Fitting a two-helix minibinder to an RCK C-terminal domain

A surface that mixes hydrocarbon with charge asks two things of a partner: cover the nonpolar patches, and compensate the polar groups that lose water in the process. The target here, an RCK C-terminal domain-containing protein from Actinomycetota, presents such a surface, with leucine, valine and phenylalanine lying near arginine and glutamate. All structures and outcomes below are computed, with effects on binding inferred from predicted complexes rather than measured.

Target sequence: MDVSEVLLPGVGLRYEFTNHEGHLIGVVARRTGDFEVVVYGDDDSDEAWPVFRLNEEEAETLAQILGAPRIAERFADLTREVPGLESGRVELPAGSVYADRPLGHTRARTRTGASVVAIVRGEEVIASPGPQEVLRAGDVLVVIGTDRGITDVVRLLRG

Starting binder: SDEERRELIEEFQESLELYIELYRKAKERGDKILERVLKQAIRSLIEYFERKGVGDVREILERFQ

Predicted complex (target, then binder):
């Protein structure tokens, strides 16, 4: 997919691409931190039709939502290219002492050497969770590390 | 002990090398989300080993410049 980028003096940057349905999509990233998504009209029209506007926080949220469904798959694909690293999906069991506790209480990094890079919760994905992220029973933790480190995370979460 | 510290330094260097390689591959793909997540993971890895007693890791990090 080919994305063009144009500087808009005094305004910000405009990105443009054609989606799979043939629509020309524009995204204006303003200096103010706001974003505006537009669609251009049919045929020879230069008219842009605003679809929505986002402030900076909303844009970050949308980016996480759009990227989230594939984050575990993308990590798995990436780790296959690096010998010595694995990725795993580790479910937090219902009886775990870490259910309803912050991720940091597991001390998973300190105790196993492995990194939790995402949490999959039903259809929701929490990318790059911080230590304050509260775990729920049934969460699937996406973990990168050695085979032993990932196995140790499984053992850790069962206790 | 010096032996435990040496093993810890070796573990840090090996882990850091692998995470940096993963970061480089995320950059090659243009995957900004994985890039950001991996940068945070590298930062956490450094903090983990500093707390375990590796000491000042800046000299070790310079090897990956």
């Amino acid at each position: 997919m080919d994305v063009s980028e144009v500087l808009l003096p005094g305004v910000g940057l405009r990105y443009e691409f054609t989606n799979h349905e043939g629509h020309l999509i524009g995204v204006v990233a303003r200096r103010t931190g706001d974003f505006e998504v537009v669609v251009y009209g049919d045929d020879d029209s230069d008219e842009a039709w605003p679809v929505f506007r986002l402030n900076e926080e909303e844009a970050e949220t949308l980016a996480q939502i759009l990227g989230a469904p594939r984050i575990a798959e993308r990590f798995a694909d990436l780790t296959r290219e690096v010998p010595g690293l694995e990725s795993g999906r580790v479910e937090l069991p219902a009886g775990s002492v870490y259910a309803d506790r912050p991720l940091g209480h597991t001390r998973a990094r300190t105790r196993t050497g492995a990194s939790v890079v995402a949490i999959v919760r039903g259809e929701e994905v929490i990318a790059s969770p911080g230590p304050q992220e509260v775990l729920r029973a049934g969460d699937v933790l996406v973990v990168i590390g050695t085979d032993r480190g990932i196995t140790d995370v499984v053992r850790l979460l069962r206790g | 002990s010096d032996e435990e510290r040496r093993e810890l330094i070796e573990e840090f260097q090996e882990s850091l090398e692998l995470y940096i390689e993963l970061y480089r591959k995320a950059k090659e793909r243009g995957d900004k989300i994985l890039e950001r997540v991996l940068k945070q993971a590298i930062r956490s890895l450094i903090e983990y080993f500093e707390r375990k007693g590796v000491g000042d890791v800046r000299e070790i990090l310079e090897r990956f410049q």

In the starting model, binder L18 and L22 in the first helix and L34, V37 and L38 in the second cover a patch formed by target F75, L78, V82, L85 and V117. Binder K25 and R29 pair with target E81, and binder D31 with target R74. Each design mutates the incumbent, the best binder so far, and is compared with it.

The first design, E21->F/A26->R/Y48->W, ranks far worse. Binder E21 had rested against target V82, A26 had grazed L78, and Y48 had lain against R109. All the replacements are bulkier, so crowding is possible, but no reliable complex emerges to show the cause.

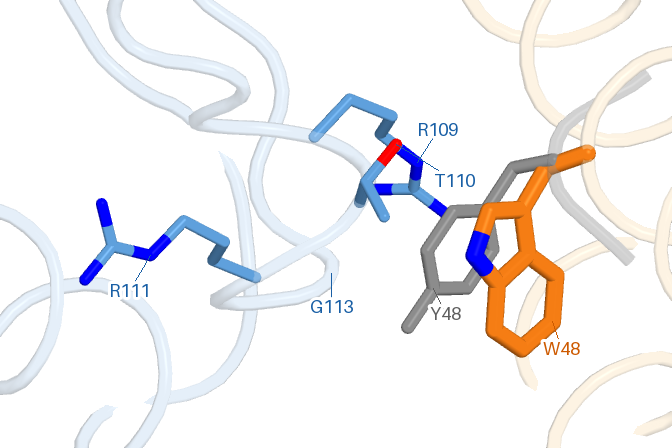
Y48->W laid onto the earlier pose near target R109, T110 and R111, with the old side chain gray, the new one orange and target residues blue. Only one of the repeated predictions is pictured each time, with dashes for its possible hydrogen bonds; the text goes by what most predictions agree on, which may be fewer bonds.

S44->K/Y48->W ranks better and becomes the incumbent. Where serine had no lasting partner, the longer K44 hydrogen bonds to the backbone of target S128 and lies against G130. W48 leaves target R109 for P131 and Q132, proline being a good partner for an aromatic face. The pose shifts, letting binder E7 pair with target R107 and binder E11 engage R109 and T110. The gain may reflect this whole rearrangement.

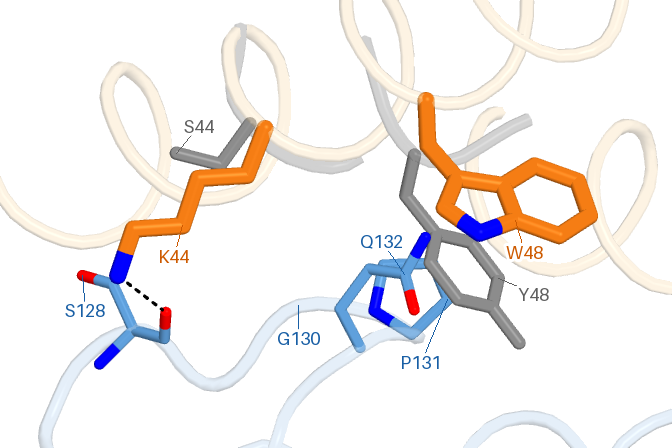
Y48->W and S44->K by target S128, G130, P131 and Q132, with the old binder laid onto the new pose.

With E11->D/Y19->F/L34->P, the modelled interaction gets weaker. The shorter D11 keeps its hydrogen bond to target T110 but loses those to the neighboring backbone. F19 touches target V117 but, lacking a hydroxyl, no longer bonds to the V116 backbone. P34 loses target I71. Any of these losses could contribute.

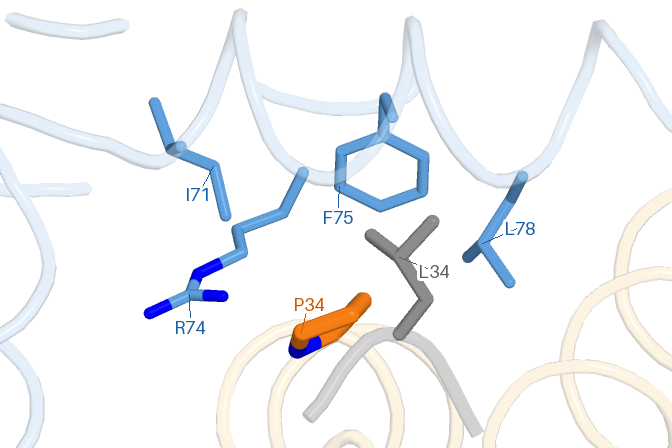
L34->P beside target I71, R74, F75 and L78.

The calculation strongly disfavors L18->H/R36->N. Binder L18 had touched target L85, R109 and I144, whereas histidine keeps only L85. Position 36 had hardly any contact to lose. Poorer packing at 18 in this pose is a plausible cause, though binder R29 and K44 also lose contacts.

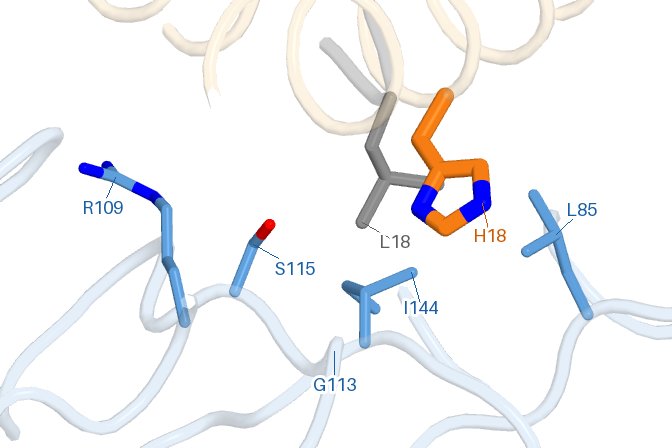
L18->H among target L85, R109, S115 and I144.

S15->H/L18->E/R29->K ranks much lower, and no dependable pose is found. Glutamate would put a charge beside target L85 and I144, where shedding water should be costly. Histidine adds bulk near target R109 and S115, and lysine alters the charged group that had met D77 and E81. These effects cannot be separated.

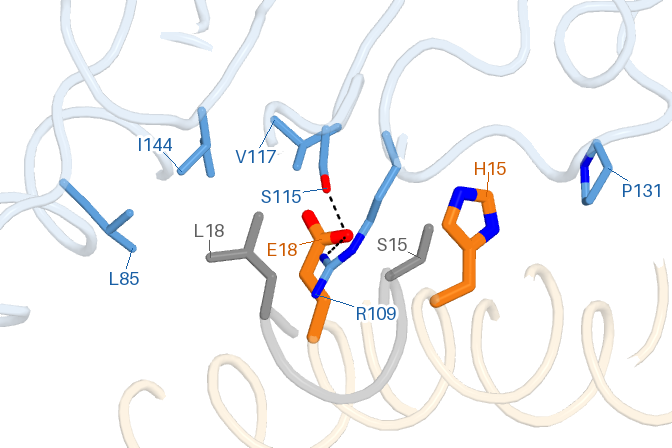
L18->E and S15->H near target L85, R109, S115 and I144.

For L8->Q/L22->Y/K25->W, the modelled interaction is far weaker, again without a credible complex. Binder L8 had touched target R107, L22 had met L78, and K25 had lain across L78 and V82. Two large rings may simply not fit along this stretch of the target.

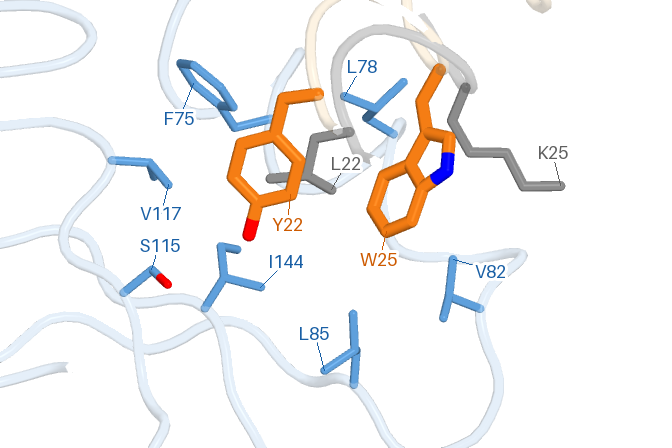
L22->Y and K25->W near target F75, L78, V82 and L85.

E4->R/L34->Q/R43->M ranks far below the incumbent and yields no trustworthy pose. Binder positions 4 and 43 had little or no contact, but L34 had nestled among target I71, R74, F75 and L78. A polar amide in this largely hydrocarbon niche is the likeliest problem.

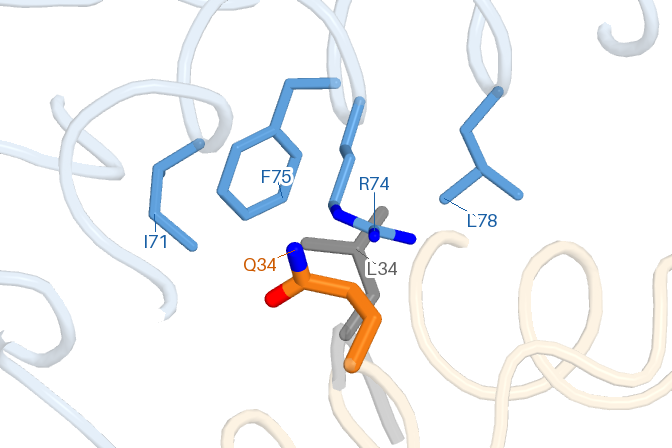
L34->Q laid onto the earlier pose among target I71, R74, F75 and L78.

The chemically mild E7->D/R29->Q/K44->R is heavily disfavored. The shorter D7 loses the salt bridge to target R107, and neutral Q29 gives up both the bridge to E81 and the hydrogen bond to the D77 backbone. R44 still bonds to the target S128 backbone. Binder Y19 also loses its bond to target V116, so the drop may reflect accumulated polar losses.

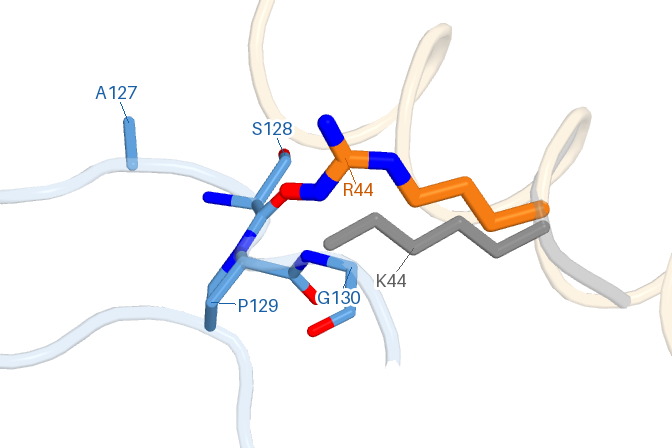
K44->R beside target A127, S128, P129 and G130, with the old binder laid onto the new pose.

E4->D/E14->L/R36->D ranks higher, and its mutations are carried forward. Neither D4 nor D36 holds a lasting contact. L14, like the glutamate before it, lies against target R109, whose hydrocarbon stem can suit a leucine, and its backbone now accepts a hydrogen bond from that residue. Binder L22 also reaches target I144. Position 14 is the most visible contributor, though it is not tested alone.

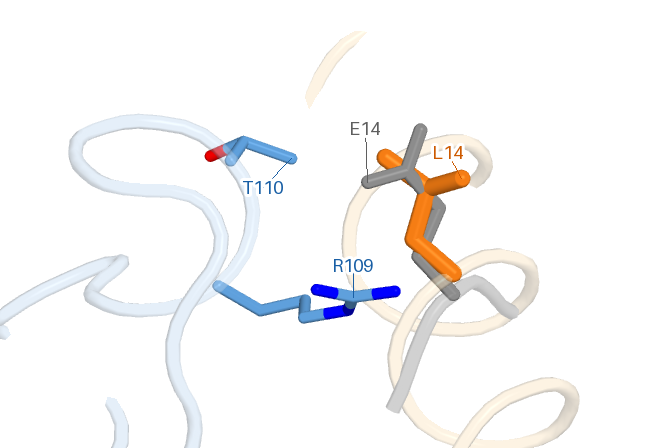
E14->L beside target R109 and T110.

With E11->D/F12->Q/S15->N/A41->S, the modelled interaction gets stronger, making this the new incumbent. This time D11 preserves the glutamate's hydrogen bonds to target R109 and T110, so its reach evidently depends on context. Q12 meets target P131, and N15 lies against R109 and bonds to S115, which serine had only brushed. S41 makes less contact with target S128, and the L14 backbone bond disappears. The new contacts at 12 and 15 may outweigh these losses.

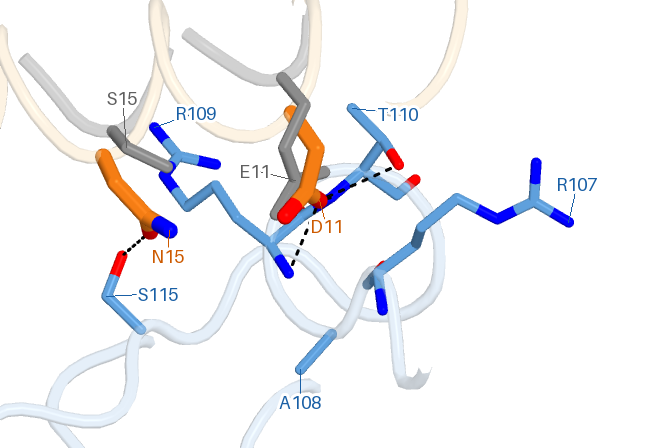
E11->D and S15->N by target R107, R109, T110 and S115.

E7->T/N15->P ranks far lower. Threonine cannot form the salt bridge to target R107. Proline still touches target R109 but loses the S115 hydrogen bond, and may distort the first helix. Binder D11 also loses its bond to the R109 backbone, suggesting that the surrounding polar network loosens.

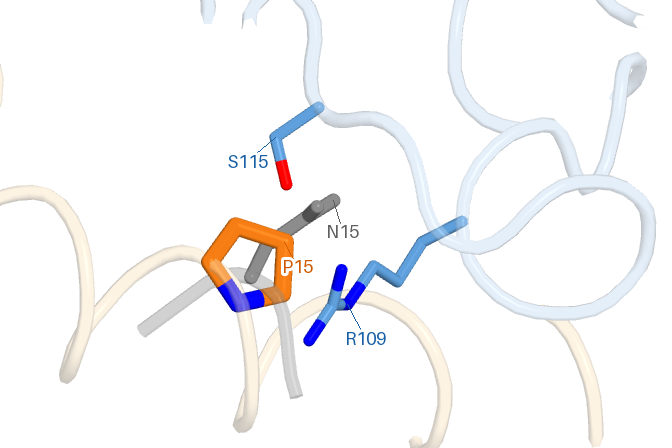
N15->P beside target R109 and S115.

E10->L/L34->H fares much worse in the ranking. L10 touches target T110 just as glutamate did. H34 gains a hydrogen bond to the target R74 backbone but loses I71 and F75. As with glutamine, a polar side chain seems a poor exchange for nonpolar contact here.

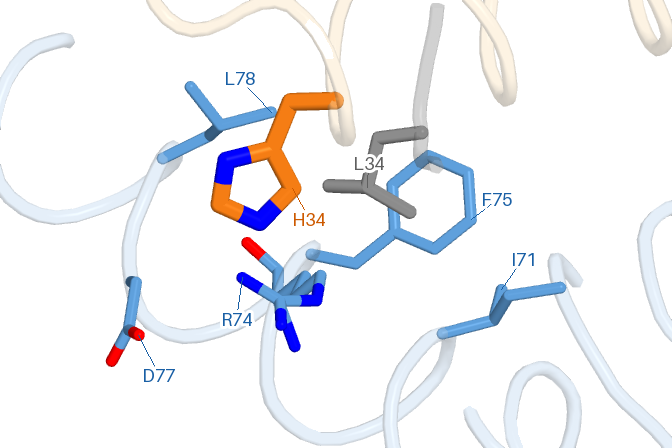
L34->H among target I71, R74, F75 and L78.

D11->S/N15->T/D31->N leaves the ranking about the same, and the incumbent stays. S11 keeps the bond to the target R109 backbone and T15 the bond to S115, while binder E7 takes over hydrogen bonding to T110. Neutral N31 loses the salt bridge to target R74, which therefore appears dispensable in this setting.

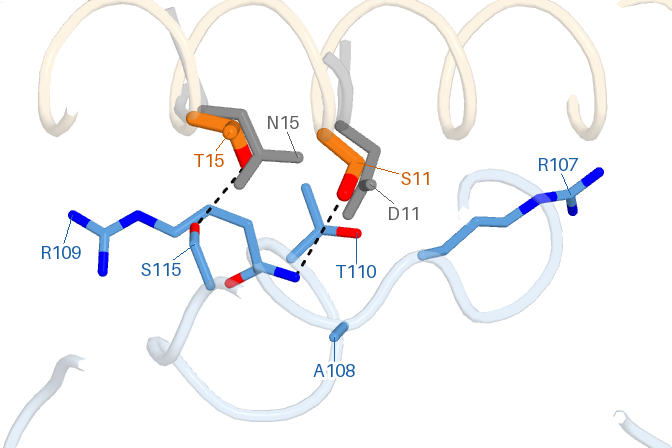
D11->S and N15->T by target R107, R109, T110 and S115.

L18->H/I33->L ranks level with the incumbent and is not adopted. L33 meets target G67 and R74 as isoleucine did. Unlike the earlier histidine, this H18 keeps target I144 and hydrogen bonds to R109 and S115. A polar ring here seems tolerable when it finds partners.

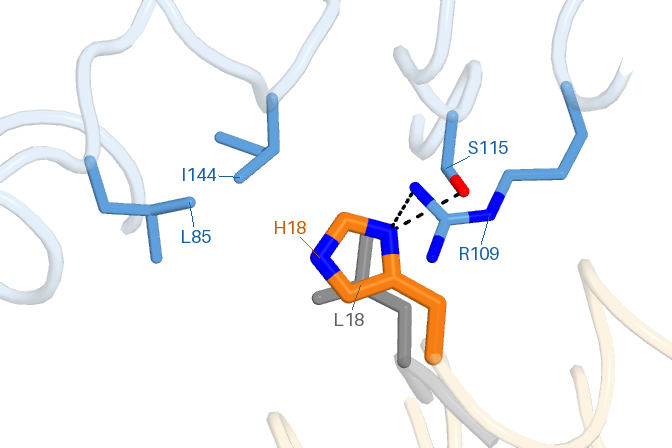
L18->H among target L85, R109, S115 and I144.

The calculation is essentially indifferent to R29->S/L34->P, so the incumbent stands. S29 loses the bonds to target D77 and E81, while P34 retains only F75 and L78. Fresh contacts from binder L14 and L18 to target R109, and from binder V37 to F75, may compensate. Proline is at least nonpolar, and is usually easier to accommodate near the start of a helix, as here.

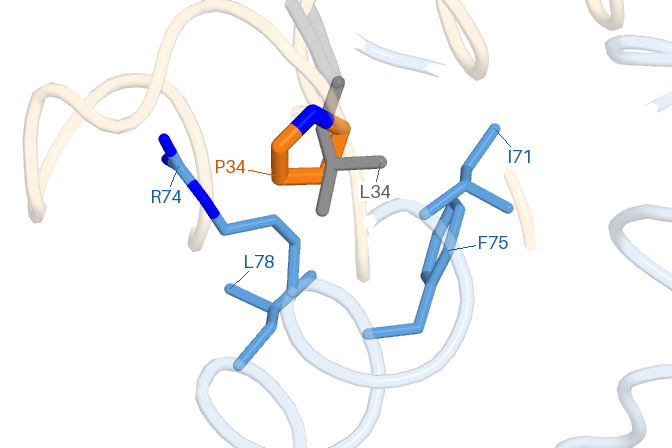
L34->P beside target I71, R74, F75 and L78.

L8->M/N15->H/D31->E/V37->T makes the modelled interaction much weaker. M8 adds target H105 to its contacts, and H15 keeps the S115 bond but leaves R109. E31 loses the salt bridge to target R74. T37 only skims the target, giving up valine's contact with A127 and its backbone bond to S128. Binder Y19 also loses its bond to target V116, so the damage seems widely spread.

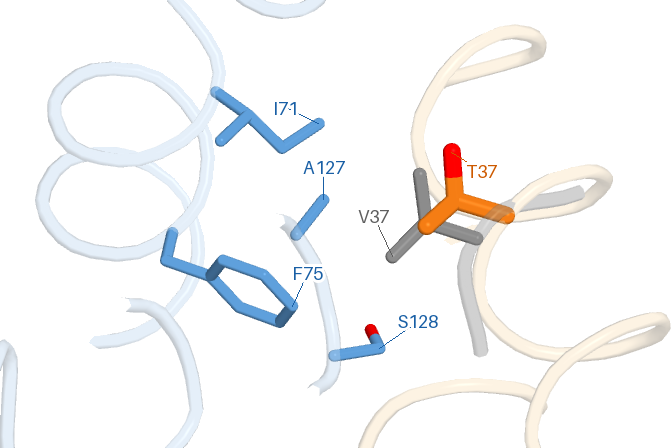
V37->T near target I71, F75, A127 and S128.

D4->E/Y19->W/I33->L/L34->P ranks below the incumbent. E4 has no lasting partner, L33 preserves the old contacts, and P34 again loses target I71. W19 bonds to target S115 in place of the V116 backbone and leaves V117. Since L33 and P34 each appeared in a design that held its rank, suspicion falls on the loss of tyrosine, although the combination could also matter.

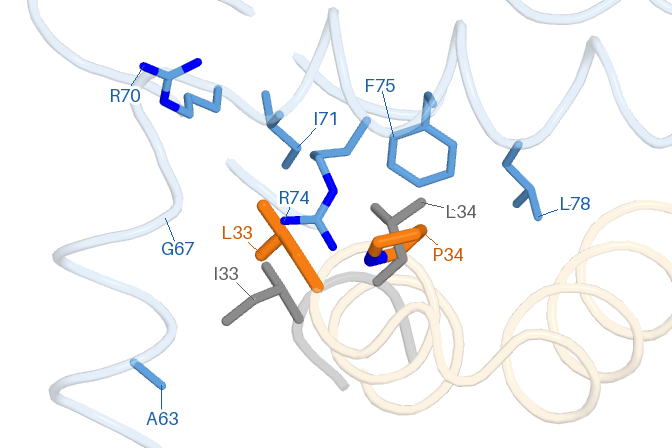
L34->P and I33->L near target G67, I71, R74, F75 and L78.

The best design overall combines S44->K/Y48->W, E4->D/E14->L/R36->D and E11->D/F12->Q/S15->N/A41->S. It ranks far better than the start, and its interface is predicted with confidence.

Final binder: SDEDRRELIEDQQLNLELYIELYRKAKERGDKILEDVLKQSIRKLIEWFERKGVGDVREILERFQ

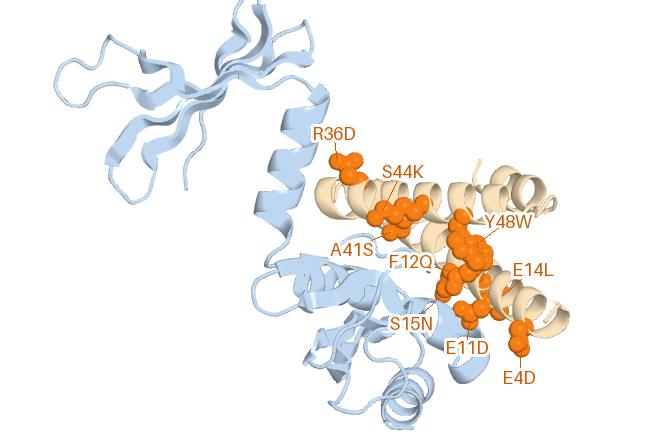
The final complex, with the target pale blue, the binder pale orange and side chains that differ from the start as orange spheres.

The predictions favor a nonpolar center with well-partnered polar groups around it. Binder L22, L34 and L38 cover target I71, F75, L78 and I144, with V37 alongside at A127. Position 18 suits leucine, or histidine if its hydrogen bonds are satisfied. At the target's R107 to S115 stretch, the favored binder has a long acid at 7, a compact hydrogen-bonding residue at 11, leucine at 14 and asparagine or threonine at 15. Tyrosine at 19 reaches the target V116 backbone, while K44 and W48 engage the loop from S128 to Q132.

The salt bridges from binder positions 29 and 31 look more negotiable. The changes to avoid, each inferred from designs with several mutations, are polar residues at 34, a charge at 18, large rings at 22 and 25, proline or histidine at 15, and the loss of E7 or Y19.